# Side-chain substitutions in a nanobody against a Stenotrophomonas AP2 domain-containing protein

Target, an AP2 domain-containing protein from Stenotrophomonas: MRRKLGEWEVWSSVENDGGPTYRTAIWVKHEGRGIIRAHYLQGFRHNQAEEATRFIEQQLNDVTGVSVDGTLRIR

Starting nanobody, numbered sequentially along the chain: QVQLQESGGGLVQAGGSLRLSCVASGRRFKGDLDVWFRQAPGKERKFVAAIESKGPDSAESVKGRFTISRDNAKNTVHLQMNSLKPEDTAVYYCHSFTERGRLVYWGKGTQVTVSS

Predicted structure:
Amino acid sequence: MRRKLGEWEVWSSVENDGGPTYRTAIWVKHEGRGIIRAHYLQGFRHNQAEEATRFIEQQLNDVTGVSVDGTLRIR
Amino acid sequence: QVQLQESGGGLVQAGGSLRLSCVASGRRFKGDLDVWFRQAPGKERKFVAAIESKGPDSAESVKGRFTISRDNAKNTVHLQMNSLKPEDTAVYYCHSFTERGRLVYWGKGTQVTVSS
Repeated sequence: MRRKLGEWEVWSSVENDGGPTYRTAIWVKHEGRGIIRAHYLQGFRHNQAEEATRFIEQQLNDVTGVSVDGTLRIR
Repeated sequence: QVQLQESGGGLVQAGGSLRLSCVASGRRFKGDLDVWFRQAPGKERKFVAAIESKGPDSAESVKGRFTISRDNAKNTVHLQMNSLKPEDTAVYYCHSFTERGRLVYWGKGTQVTVSS
């Protein structure tokens, strides 16, 4: 899932790095300023990639903007 | 399971150059988004450079000095680092988006140490 918020591209990701669970992040990229950040939602464990995807897409929908340093603004 | 492996780090004097490589095992780079990050001891991981289909980009602190590129024939992403400074000392990590933001992979990192 991807969104554009002003000059920011914002998208969700799901990753597994060898364990039995998935973790989720919201990524931001500024086209003109060379900024990329990942915001991992710590403390949430998901046993299935589909569950993790639904979770992080819901979180991404609550994002209202991105500050100049790449910090998320959330409803 | 896919793993990324960084190489090319080492000790270099200020003003010198290094070329880092990142190879994905078990799959090919797809050209979506590949990113280099770096992490100094006790600090948070910071963005260095990225490449996607529309071309490369880099953090302001390394613009003009570092260049990211992709070599599809060797299934490798590179980071060319020129005019190195002691402040560039860090572990450098490769990160890859291979399926529209679903699967994100990290490497184990490669140490770069820049002496004055």

All structures and outcomes here were predicted by computation, and none was tested experimentally.

## Phe97 to Ile

Phe97 to Ile, in the binder's CDR3, was predicted to be highly unfavorable for binding. The phenyl ring had rested against target Trp11 and Trp27, whereas the variant could not be placed on the target with confidence. A short, branched side chain may have been a poor match for these broad rings.

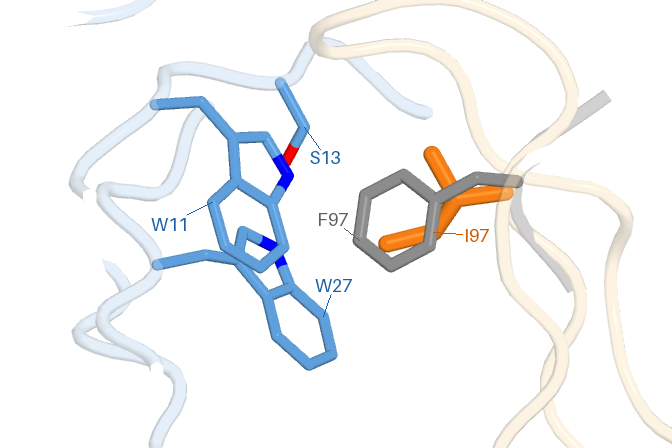
Phe97 to Ile, with the variant superimposed on the earlier pose, near target Trp11, Ser13 and Trp27 (old side chain gray, new orange, target blue). Throughout, dashed lines are the polar contacts of just the one model drawn; only those that persist from model to model count as bonds in the text.

## His95 to Val

The His95 to Val candidate, also altered in CDR3, was predicted to bind much more strongly than the running best, and replaced it. Histidine had packed against target Trp27, which valine only grazed. Binder Phe37 gained packing on target Ile36, although binder Trp106 lost its hydrogen bond to target Glu15. A smaller, nonpolar residue perhaps let neighboring groups settle better.

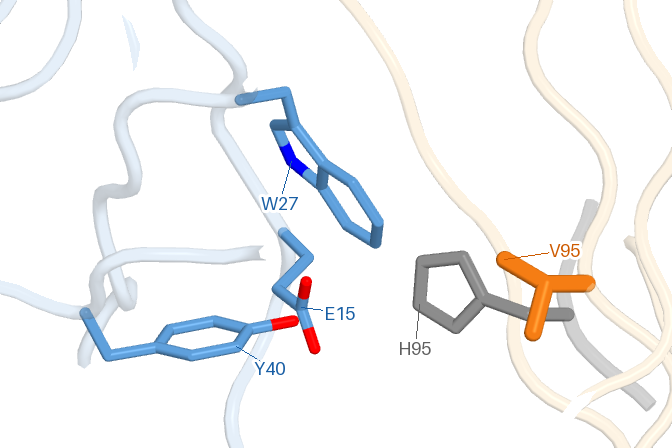
His95 to Val, with target Glu15, Trp27 and Tyr40.

## Glu99 to Phe

With Glu99 to Phe installed in CDR3, the nanobody was modelled as an inferior binder. Neither side chain held a steady target contact, so the ring found no partner. Binder Phe37 lost its packing on target Ile36, suggesting an indirect effect.

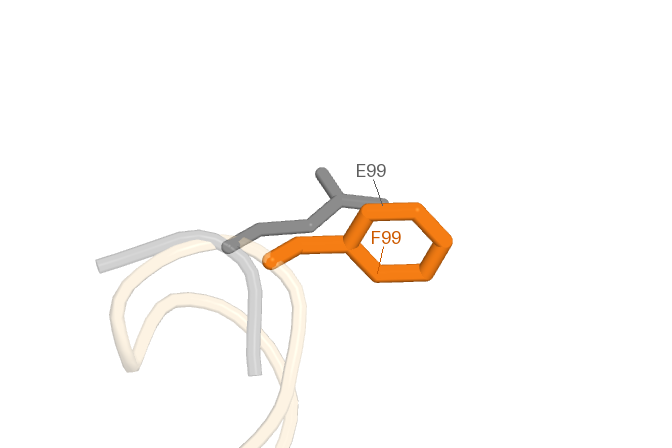
Glu99 to Phe, with no target residue near enough to draw.

## Phe97 to Asn, Thr98 to Asp, Arg100 to Pro and Gly101 to Thr

Together, these CDR3 substitutions greatly weakened predicted affinity. Binder Asn97 hydrogen-bonded to target Trp11 and still packed on Trp27, while position 98 remained out of contact. Pro100 lost arginine's backbone hydrogen bond to target Arg2, and Thr101 lost glycine's light contacts. The pose shifted, possibly because proline and threonine restrict backbone shape, but no single substitution could be blamed.

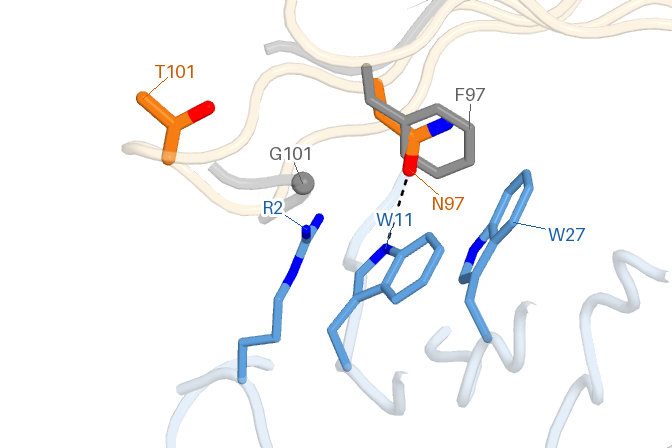
Phe97 to Asn and Gly101 to Thr, with target Arg2, Trp11 and Trp27.

## Leu33 to Ile

The Leu33 to Ile candidate, changed in CDR1, was predicted to perform worse than the running best. Leucine had packed on target Trp11, but isoleucine merely brushed target Arg2, and binder Val35 lost contact with target Ile36. The two isomers are similarly hydrophobic, so shape probably mattered.

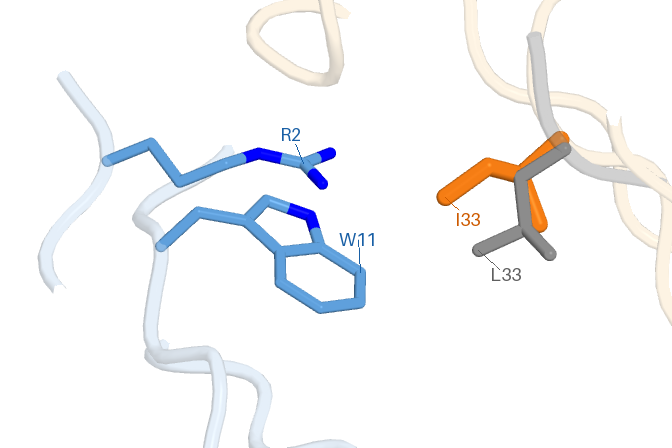
Leu33 to Ile, with target Arg2 and Trp11.

## Arg100 to Trp

Arg100 to Trp, in CDR3, was a computed loss for binding. Packing on target Arg2 replaced a backbone hydrogen bond to it. Further along the loop, binder Arg102 lost its backbone bond to target Val14, and binder Val104 left target Ser13. The bulky ring may have displaced the loop from that strand.

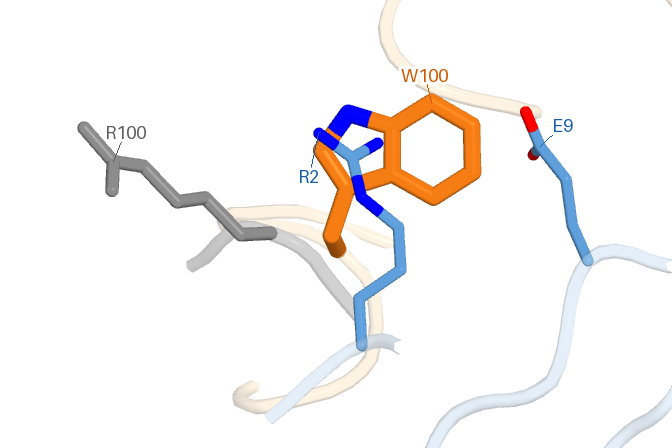
Arg100 to Trp, with target Arg2 and Glu9.

## Glu52 to Gln

Glu52 to Gln, in CDR2, was predicted to be neutral for binding, and was not kept. A salt bridge with target Lys29 became a hydrogen bond, suggesting that a polar partner could serve without a full charge.

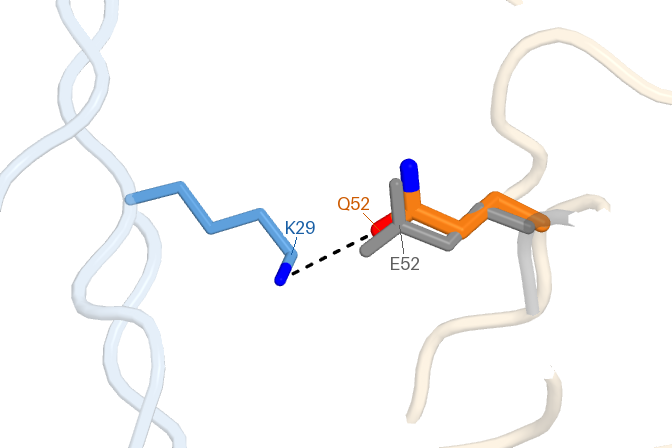
Glu52 to Gln, with target Lys29.

## Ala59 to Ile

The Ala59 to Ile candidate was expected to bind less strongly than the running best. Both residues at this CDR2 position made only glancing contact with target Gly34, so the contacts did not explain the decline.

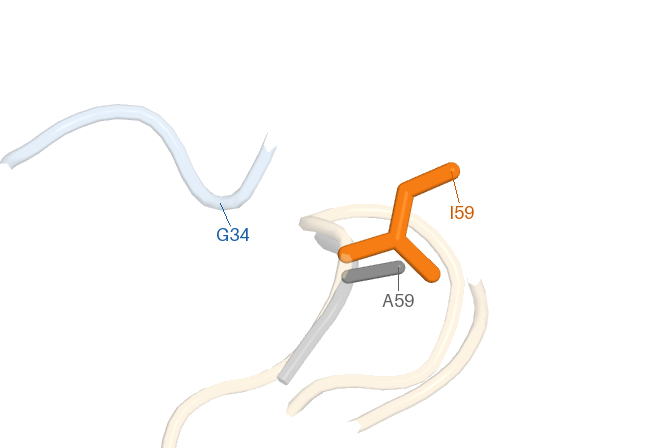
Ala59 to Ile, with target Gly34.

## Leu33 to Asn

Leu33 to Asn made an inferior binder in the predictions. The polar amide lost leucine's packing on target Trp11. Binder Val35 also left target Ile36, and binder Val104 left target Ser13 and Glu15. Taken with the isoleucine result, this suggested that the site needed both leucine's shape and its nonpolar surface.

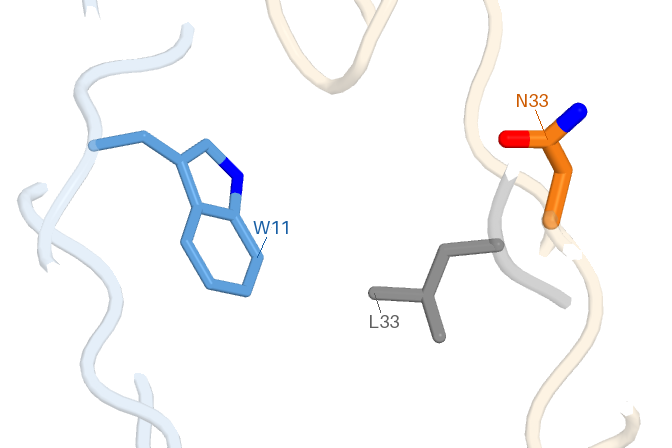
Leu33 to Asn, with target Trp11.

## Glu52 to Asp, Ala59 to Asn, Phe97 to Tyr and Leu103 to Ile

This combination across CDR2 and CDR3 sharply reduced predicted affinity. Binder Asp52 retained the salt bridge to target Lys29, and positions 59 and 103 kept their faint contacts. Tyr97 packed on target Trp11 and Ser13 but no longer on Trp27. Binder Val35 and Phe37 both lost target Ile36. Lost hydrophobic packing may have outweighed a new salt bridge between binder Glu99 and target Arg2.

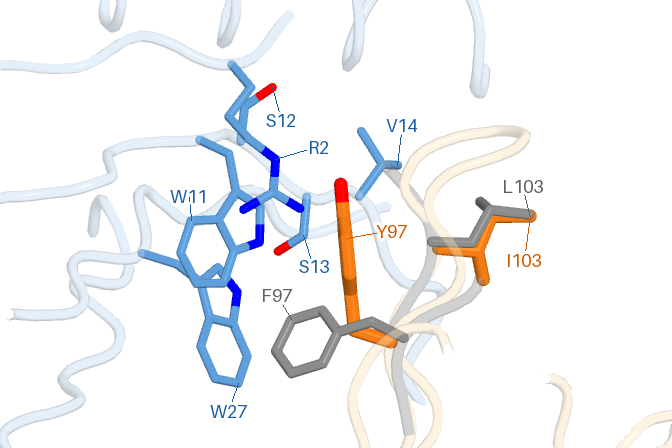
Phe97 to Tyr and Leu103 to Ile, with target Arg2, Trp11, Ser12, Ser13, Val14 and Trp27.

## Val104 to Glu

The Val104 to Glu candidate was modelled on par with the running best, which stayed in place. Glutamate preserved this CDR3 position's packing on target Ser13, Glu15 and Trp27. It added hydrogen bonds to target Ser13, Trp27 and Tyr40, plus backbone bonds to Val14 and Asn16. Repulsion from target Glu15 and the cost of shedding water may have cancelled those gains.

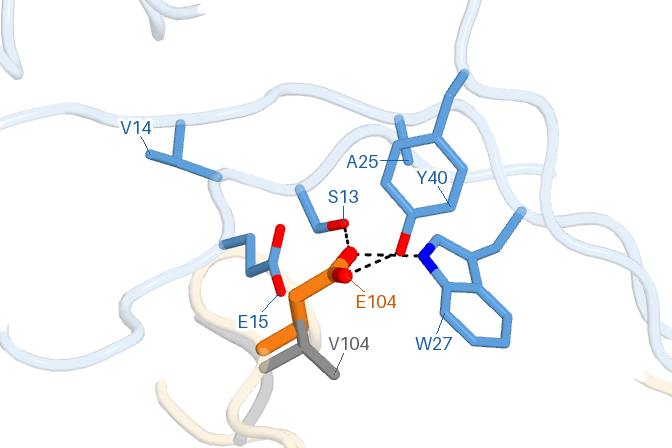
Val104 to Glu, with target Ser13, Val14, Glu15, Ala25, Trp27 and Tyr40.

## Ser58 to Thr

Ser58 to Thr, in CDR2, was binding-neutral by prediction and was not carried forward. Either residue just skimmed target Gly34. A new salt bridge between binder Asp57 and target Lys29 brought no evident benefit.

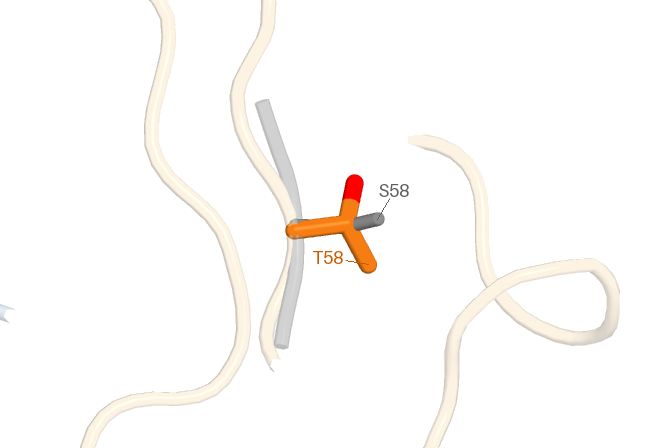
Ser58 to Thr, with no target residue close enough to show.

## Glu52 to Ile

Glu52 to Ile was predicted to be unfavorable for binding. The salt bridge to target Lys29 vanished with nothing in its place, and binder Val35 and Phe37 lost their packing on target Ile36. Unlike glutamine, isoleucine offered the lysine no polar group, a likely reason for their different outcomes.

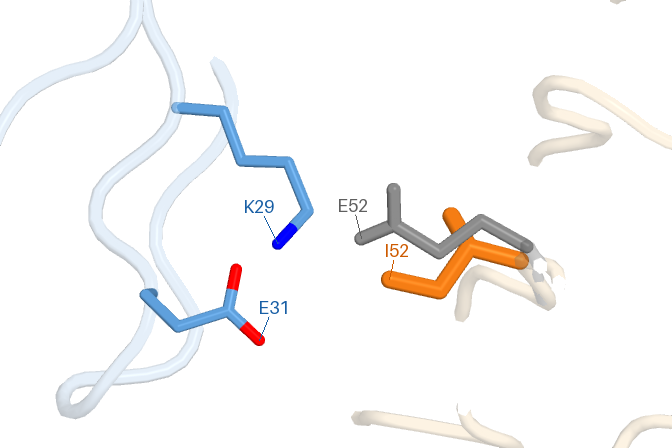
Glu52 to Ile, with target Lys29 and Glu31.

## Arg102 to Gly

The Arg102 to Gly candidate was computed to bind far more strongly and became the running best, retaining Val95. This CDR3 position bonded to target Val14 through its backbone both before and after. Meanwhile, binder Arg100 gained packing on target Arg2 and Glu9 and a salt bridge to the latter. Glycine's flexibility plausibly let the loop seat itself better.

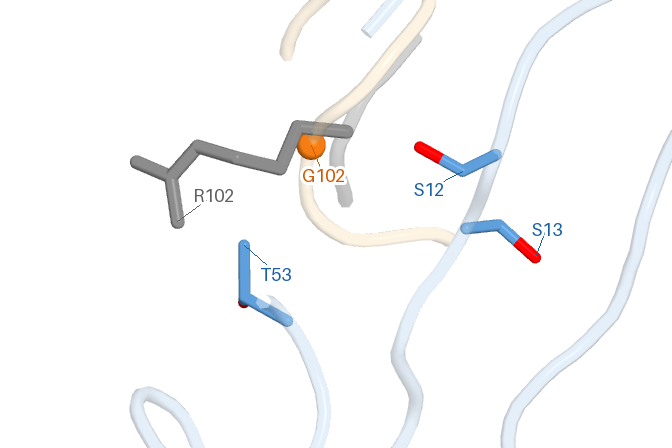
Arg102 to Gly, with target Ser12, Ser13 and Thr53.

## Lys54 to Asn

With Lys54 to Asn in CDR2, the nanobody was predicted to be an equivalent binder, and lysine was retained. Asparagine gave up both a salt bridge to target Glu31 and a like-charge approach to target Lys29. The lost attraction and relieved repulsion may have balanced.

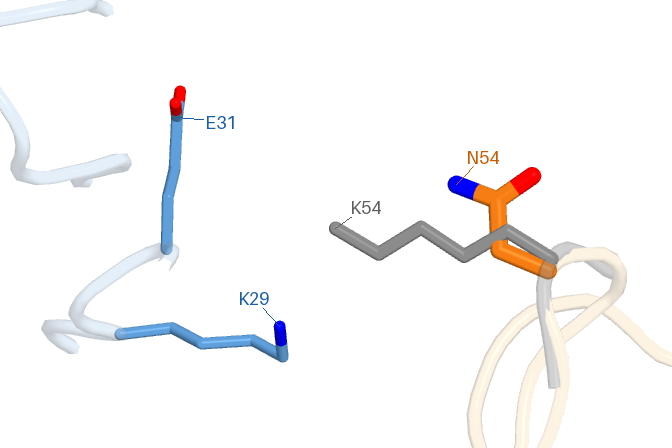
Lys54 to Asn, with target Lys29 and Glu31.

## Phe97 to Tyr, Arg100 to Gln, Gly101 to Tyr and Val104 to Ala

These CDR3 substitutions jointly lowered predicted affinity. Binder Tyr97 again traded target Trp27 for Ser13, this time also bonding to the Ser12 backbone. Gln100 lost all of arginine's contacts, including the salt bridge to target Glu9, and Tyr101 lost glycine's backbone bonds to target Met1 and Ser12. Ala104 kept only the backbone bond to target Val14. New salt bridges elsewhere apparently could not compensate for the loosened loop.

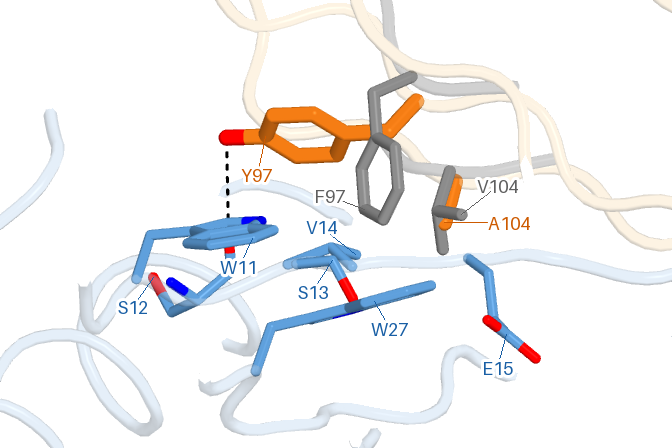
Val104 to Ala and Phe97 to Tyr, with target Trp11, Ser12, Ser13, Val14, Glu15 and Trp27.

## Asp57 to Leu, Phe97 to Gln, Leu103 to Phe and Val104 to Ser

This candidate was predicted to outperform the running best, and all four substitutions were kept. In CDR2, Asp57 had only grazed target Gly34, whereas Leu57 packed on target Lys29, Glu31, Gly34 and Ile36. In CDR3, Gln97 hydrogen-bonded to target Trp11 while still packing on Trp27. Phe103 extended leucine's contact with target Val14 to Tyr22 and Ala49. Ser104 lost valine's packing but kept the backbone bond to target Val14. Broader hydrophobic contact may have helped, though no substitution was tested alone.

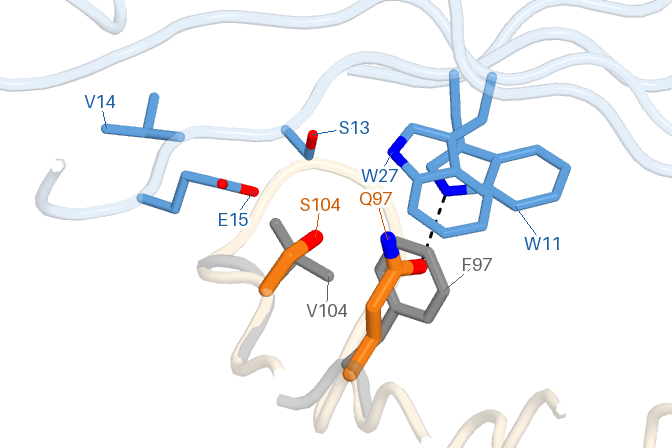
Val104 to Ser and Phe97 to Gln, with target Trp11, Ser13, Val14, Glu15 and Trp27.

## What this target wants from a binder

The best design carried Leu57, Val95, Gln97, Gly102, Phe103 and Ser104. It had a confidently modelled interface and was predicted to bind far better than the starting nanobody.

Final sequence: QVQLQESGGGLVQAGGSLRLSCVASGRRFKGDLDVWFRQAPGKERKFVAAIESKGPLSAESVKGRFTISRDNAKNTVHLQMNSLKPEDTAVYYCVSQTERGGFSYWGKGTQVTVSS

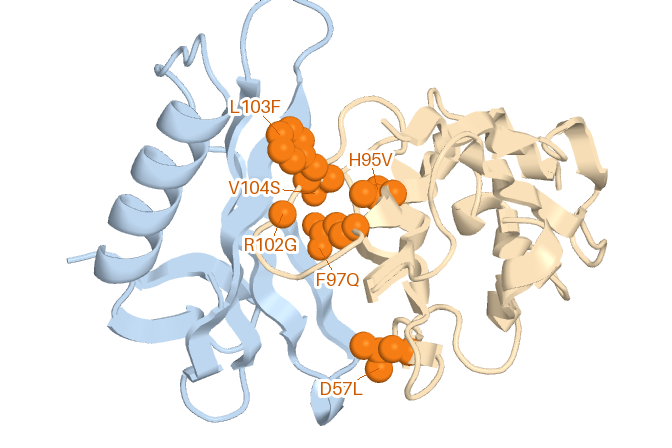
The final complex, with the target pale blue, the binder pale orange and side chains that differ from the start as orange spheres.

The predictions favored covering target Trp11 with binder Leu33, and target Trp27 with binder Phe37 and a small, nonpolar Val95. Binder position 97 reached both rings as phenylalanine or, in the final combination, glutamine. Binder Phe47 and Leu57 supplied hydrophobic contact around target Gly34 and Ile36, as Phe103 did around target Val14 and Tyr22.

They also favored a CDR3 whose backbone paired with target Ser12 and Val14, with glycines at binder positions 101 and 102 and Arg100 reaching target Glu9. Target Lys29 was best met by glutamate or glutamine at binder position 52.

The predictions argued against isoleucine at binder positions 33, 52, 59 or 97, asparagine at 33, and large aromatic rings at 99 or 100. Extra hydrogen bonds or salt bridges did not reliably raise predicted affinity, and the largest computed gains came from making side chains smaller.